Mutational analysis of a minibinder designed against alkylmercury lyase

The target is alkylmercury lyase, a bacterial enzyme that cleaves carbon–mercury bonds. Its sequence, which may represent a single domain, is: MEITIQSFDGCPNRDLLEQRLAQALNSCGGDVTIAHHSVETPEDAARVGFRGSPTVLIDGVDPFAEGHAFVGLACRVYRTADGPSGSPSVAQLRAAIKDATTGQGEGSAL

The site consists mostly of loops. Target residues His68 to Arg79 offer backbone hydrogen-bonding groups and the nonpolar side chains of Phe70, Ala74, Cys75 and Val77, while Asn13, Leu16 and Pro84 to Gly86 form an adjoining patch.

The starting design is a 63-residue minibinder: NPIKIELEDMPEYGFVIVKITMPDGEEHLFGVPAELKDGKLVYDVDRAIYYIKLFLKQYFENN

Its third strand hydrogen-bonds to the target through the backbones of Glu27 and Gly31. Binder Met10, Tyr13, Phe15 and Ile17 cover the region around target Val77 and Pro84, and the binder helix lies against target His68 to Ala74. All structures and outcomes here are computed, not measured, with rankings drawn from predicted interfaces. Each trial mutates the best design so far, called the working design, and is compared with it.

1. F15M, L29F, F30D and L54F together rank far lower. In the starting design, binder Phe15 rests against target Cys75, Val77 and Gly86, binder Leu29 against target Val77, and binder Leu54 against target Phe70. The mutant cannot be placed reliably, so its contacts are unknown. A charge at binder position 30, beside nonpolar target residues, may be costly, but no single mutation can be blamed.

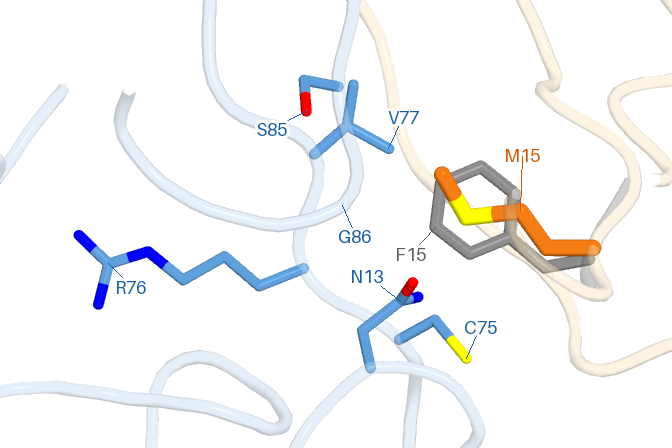
F15M near target Cys75, Val77 and Gly86, with the old side chain gray, the new one orange and target residues blue. Only one of the repeated predictions is pictured each time, with dashes for its possible hydrogen bonds; the text counts only contacts that most of the models share.

2. E27F, G31N, P33N and L54A are predicted to weaken binding greatly. Before mutation, the backbones of binder Glu27 and Gly31 bond to target Arg79 and Cys75, respectively, and binder Pro33 meets target Phe8 and Cys75. Again no dependable binding geometry emerges. A side chain at binder position 31 could obstruct the backbone pairing, and alanine at 54 offers less surface to target Phe70, although these effects are not separated.

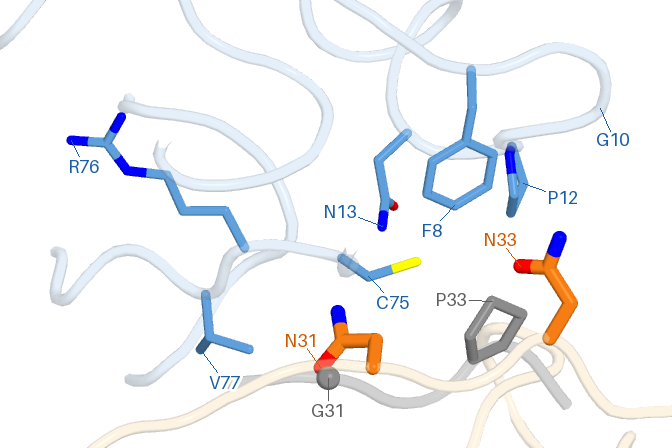
G31N and P33N with target Phe8, Pro12 and Cys75.

3. With N1S, I17L, L36M and E61A, the design ranks higher, and all four mutations are carried forward. Only binder position 17 contacts the target consistently, and leucine meets target Val77 and Pro84 as isoleucine does. Elsewhere, binder Leu29 gains contact with target Arg79, and binder Phe30 with target Ala74. Leucine may let the sheet settle more closely, but the other three mutations could also contribute.

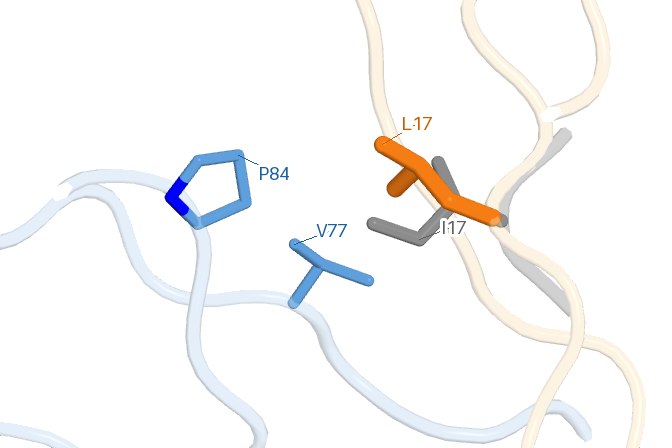
I17L beside target Val77 and Pro84.

4. V45E leaves the ranking about the same and is not kept. Neither valine nor glutamate at this binder helix position has a lasting target contact, so the added charge appears to find no partner.

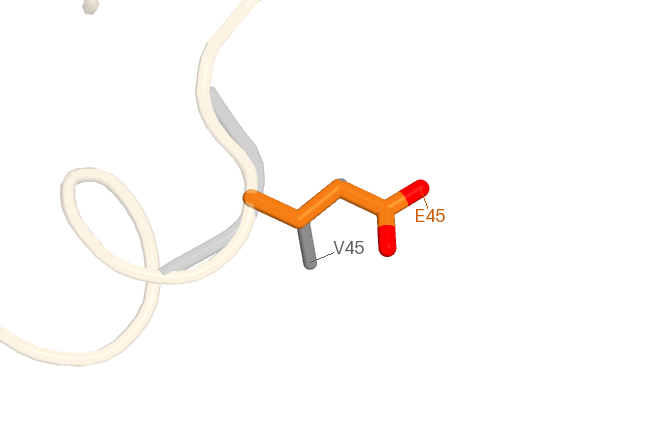
V45E, with no target residue close enough to be drawn.

5. Under Y13H, F15N, L54M and N63T, the modelled interaction gets much weaker. Binder Tyr13 lies against target Asn13, Leu16, Ser85 and Gly86 and hydrogen-bonds to Ser85. Histidine preserves only the backbone bond to target Asn13 and the packing against Ser85. Binder Asn15 keeps target Cys75 but loses Val77 and Gly86, whereas binder Met54 and Thr63 behave like their predecessors. The loss of two large aromatic surfaces is the likeliest cause, though neither is tested alone.

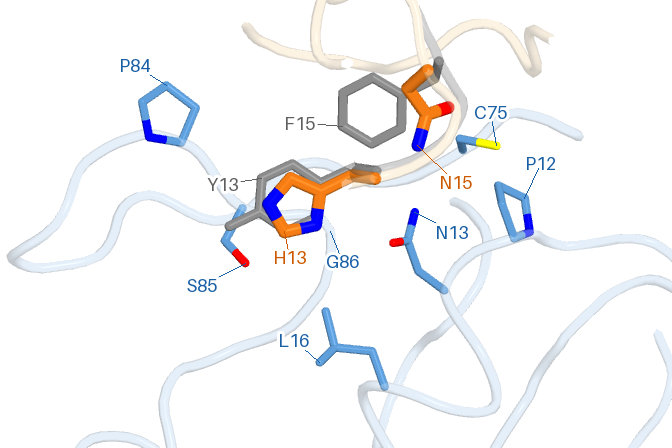
Y13H and F15N among target Asn13, Leu16, Cys75, Ser85 and Gly86.

6. P33I has little predicted effect on binding, and proline stays. In the working design, binder Pro33 contacts target Cys75, while isoleucine reaches target Pro12 instead. One nonpolar contact seems to replace another of similar value.

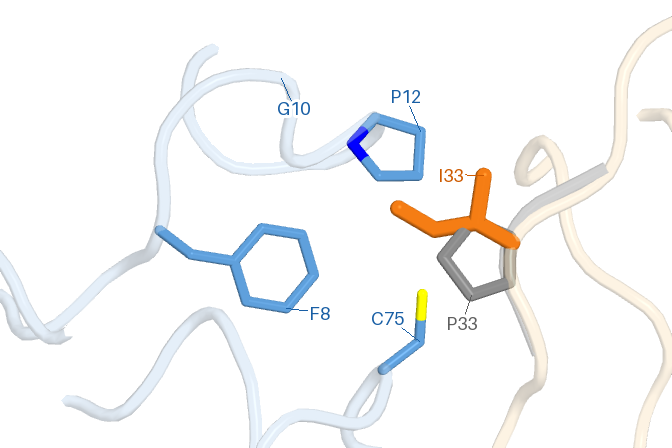
P33I with target Phe8, Pro12 and Cys75.

7. The design carrying L29V, P33Q, F55Y and N63D is expected to be a weaker binder. Binder Gln33 gains a hydrogen bond to the backbone of target Gly10 and trades target Cys75 for Pro12. However, the shorter Val29 no longer reaches target Arg79, and binder Tyr55 lacks the contact that phenylalanine makes with target Phe70. The hydrogen bonds from binder Glu27 to target Arg79 and from binder Gln58 to target Val71 also disappear. These scattered losses probably outweigh the new bond.

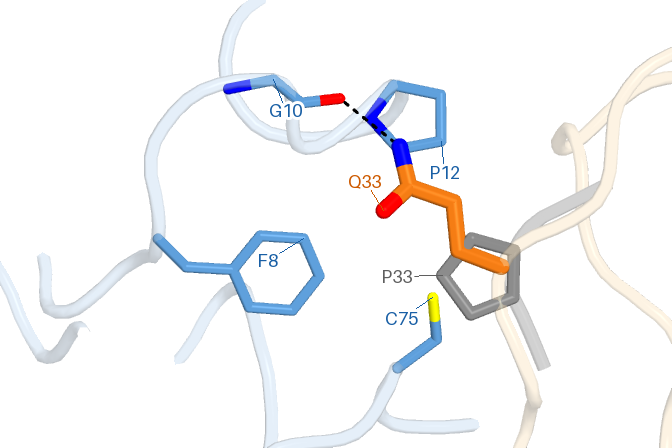
P33Q near target Gly10, Pro12 and Cys75.

8. M10F, F15M, L17M and Y59L rank lower as a set. Binder positions 10, 17 and 59 keep their target partners, but Met15 loses target Gly86. Binder Phe30 also parts from target Ala74, and binder Tyr51 from target Phe70. A flexible methionine may cover this surface less well than a flat ring, although the trial does not isolate that effect.

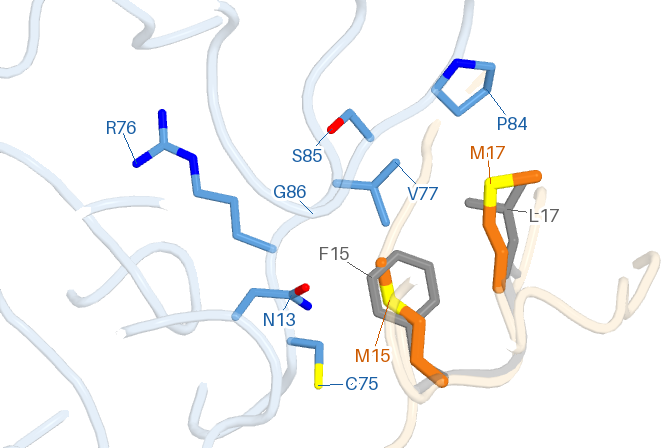
F15M and L17M with target Cys75, Val77, Pro84 and Gly86.

9. Combining E26D, L29I, Y51L and Q58L gives about the same rank, so the working design stands. Binder Leu51 retains target Phe70 and Ala74 but loses both the packing and the hydrogen bond to Leu73. Binder Leu58 only grazes target Val71, and its side chain cannot hydrogen-bond. Binder Ile29 keeps its partners, yet the backbone bond from binder Glu27 to target Arg79 is lost. The even result could reflect either small effects or opposing ones.

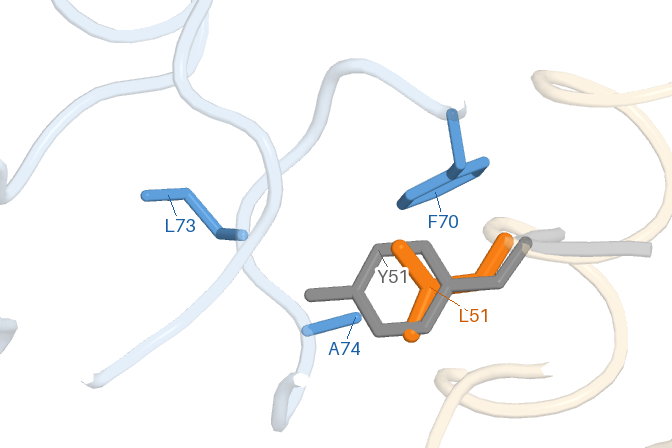
Y51L beside target Phe70, Leu73 and Ala74.

10. With G14D, the modelled interaction is essentially unchanged, and glycine is retained. Aspartate turns a marginal contact with target Pro12 into a steady one, but a carboxylate probably gains little from a nonpolar proline ring.

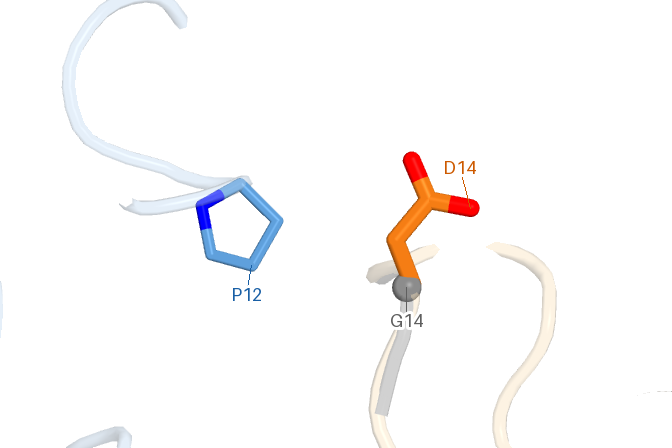
G14D next to target Pro12.

11. R47V, Y51F, L54M and F55N rank about level with the working design and are not adopted. Binder positions 47 and 51 lose their hydrogen bonds to the backbone of target Leu73, although Phe51 keeps the ring's packing and adds target Gly72. Binder Met54 leaves target Phe70, while binder Asn55 still touches it, and some packing on target Val71, Ala74 and Arg79 lapses elsewhere. The bonds to target Leu73 may be worth little, unless another change compensates.

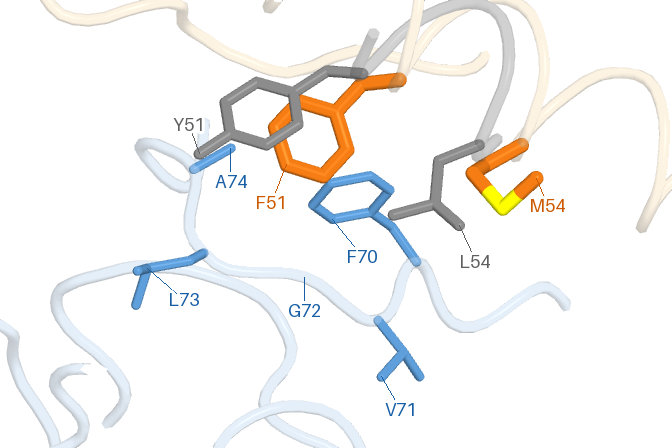
Y51F and L54M along target Phe70 to Ala74.

12. E26Y makes no clear difference to predicted binding and is set aside. Tyrosine rests against target His68, which glutamate only brushes. Target Phe70 meanwhile gains binder His28 and loses binder Tyr51, suggesting that packing is redistributed without net benefit.

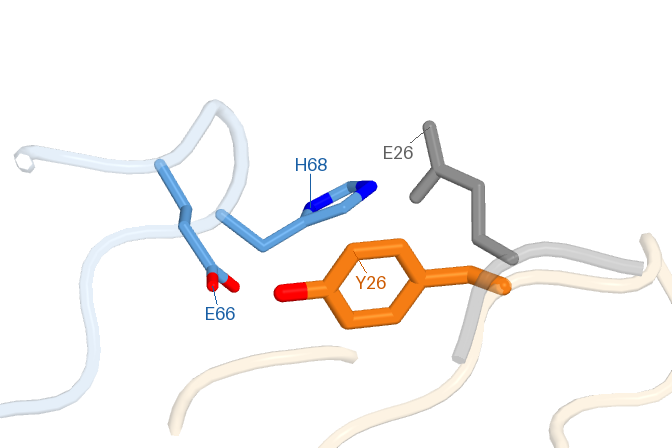
E26Y with target Glu66 and His68.

13. A48L ranks about the same, so alanine remains. Neither residue engages the target steadily from this binder helix position. Binder Gln58 picks up a contact with target Phe70, apparently too little to matter here.

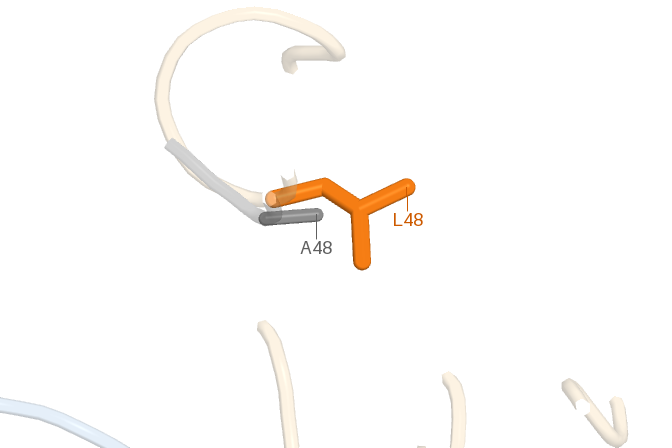
A48L, with no target residue within drawing range.

14. L54Y is predicted to weaken binding. Binder Leu54 sits against target Phe70, whereas tyrosine merely skims target Ala46 and Val71. The larger, rigid ring may fit poorly here. Lost contact alone may not be the explanation, since binder Met54 also leaves target Phe70 in trial 11 without an overall penalty.

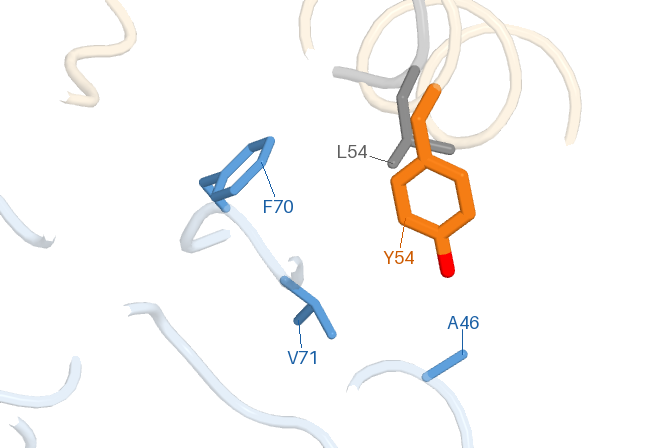
L54Y near target Ala46, Phe70 and Val71.

15. On its own, L29I ranks lower. Isoleucine still contacts target Val77 and Arg79, but binder Glu27 loses its backbone bond to target Arg79, and binder Phe30 loses target Ala74. The same bond vanishes with valine in trial 7 and isoleucine in trial 9. Both residues branch at the β-carbon, which suggests that bulk close to the backbone shifts this strand against the target.

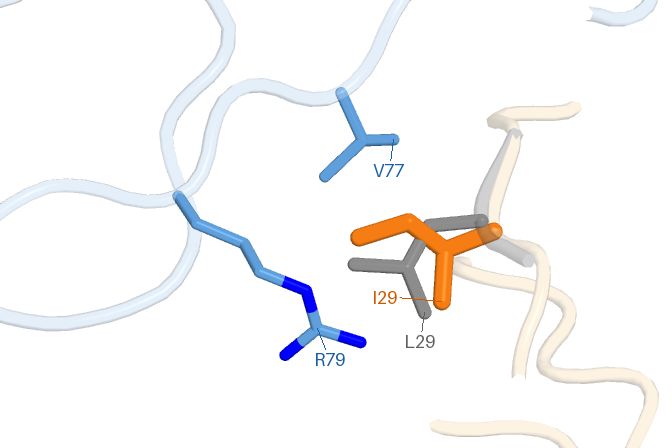
L29I with target Val77 and Arg79.

16. Y51L alone is expected to give a much stronger binder and enters the working design. Leucine keeps target Phe70 and Ala74 while giving up tyrosine's packing and hydrogen bond to target Leu73, and binder Gln58 gains target Phe70. That gain also occurs without benefit in trial 13, so the contacts do not fully explain the result. A smaller aliphatic side chain may seat the helix more comfortably. In trial 9, the benefit is presumably masked by the accompanying mutations, which include the unfavorable L29I.

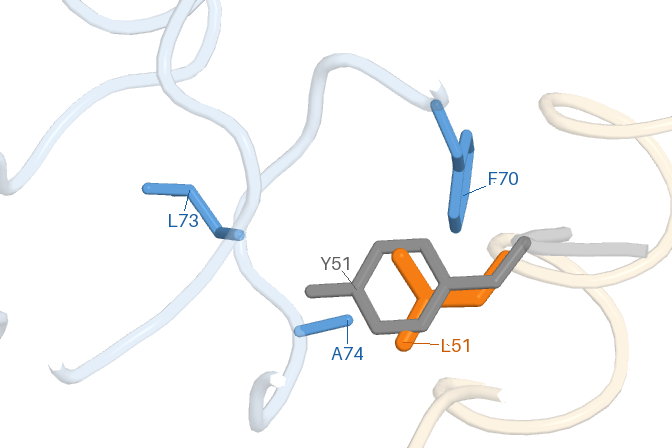
Y51L with target Phe70, Leu73 and Ala74.

17. After F55V, the modelled interaction gets weaker, and phenylalanine stays. Valine still touches target Phe70, but binder Leu51 no longer does, and a new contact between binder Glu26 and target His68 does not make up the difference. Binder Phe55 may help organize the packing around target Phe70. Size need not be the whole reason, as asparagine is tolerated among the different neighbors of trial 11.

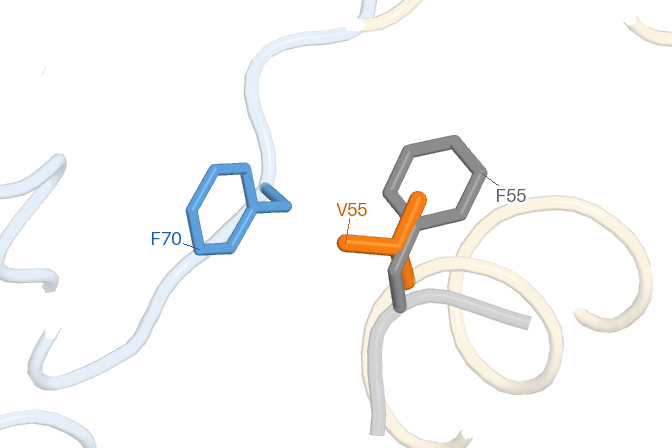
F55V beside target Phe70.

The best design overall carries N1S, I17L, L36M, Y51L and E61A. It ranks far higher than the starting design, and its interface is predicted with confidence. Its sequence is: SPIKIELEDMPEYGFVLVKITMPDGEEHLFGVPAEMKDGKLVYDVDRAIYLIKLFLKQYFANN

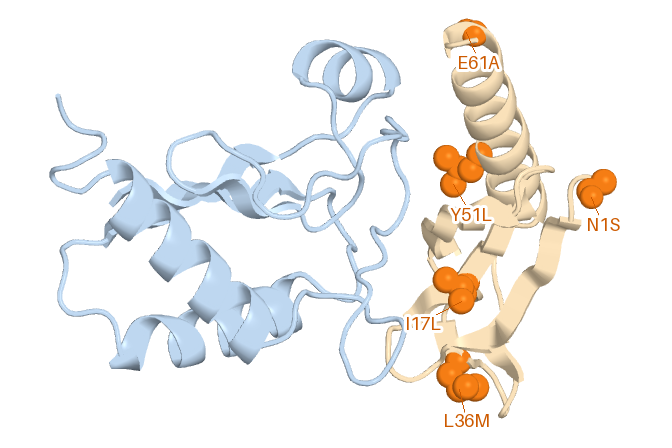
The final complex, with the target pale blue, the binder pale orange and side chains that differ from the start as orange spheres.

For this target, the predictions favor a binder strand held by backbone hydrogen bonds, from Gly31 to target Cys75 and from Glu27 to target Arg79. Between them, binder position 29 favors leucine against target Val77 and Arg79. On the adjoining patch, combined mutations point to large aromatic residues, with binder Tyr13 at target Asn13 and Ser85 and binder Phe15 across target Cys75, Val77 and Gly86. The nonpolar binder residues Met10 and Leu17 cover target Pro84.

On the binder helix, the predictions favor a hydrophobic cluster of Leu51, Leu54 and Phe55 around target Phe70, with Gln58 bonded to the backbone of target Val71. Leucine at 51 is the clearest single gain, even at the cost of a hydrogen bond. The predictions disfavor β-branching at binder position 29, tyrosine at 54 and valine at 55. With less certainty, they also disfavor smaller residues at 13 and 15, a charge at 30 and a side chain at 31, while extra contacts from binder positions 14 and 26 bring no computed advantage.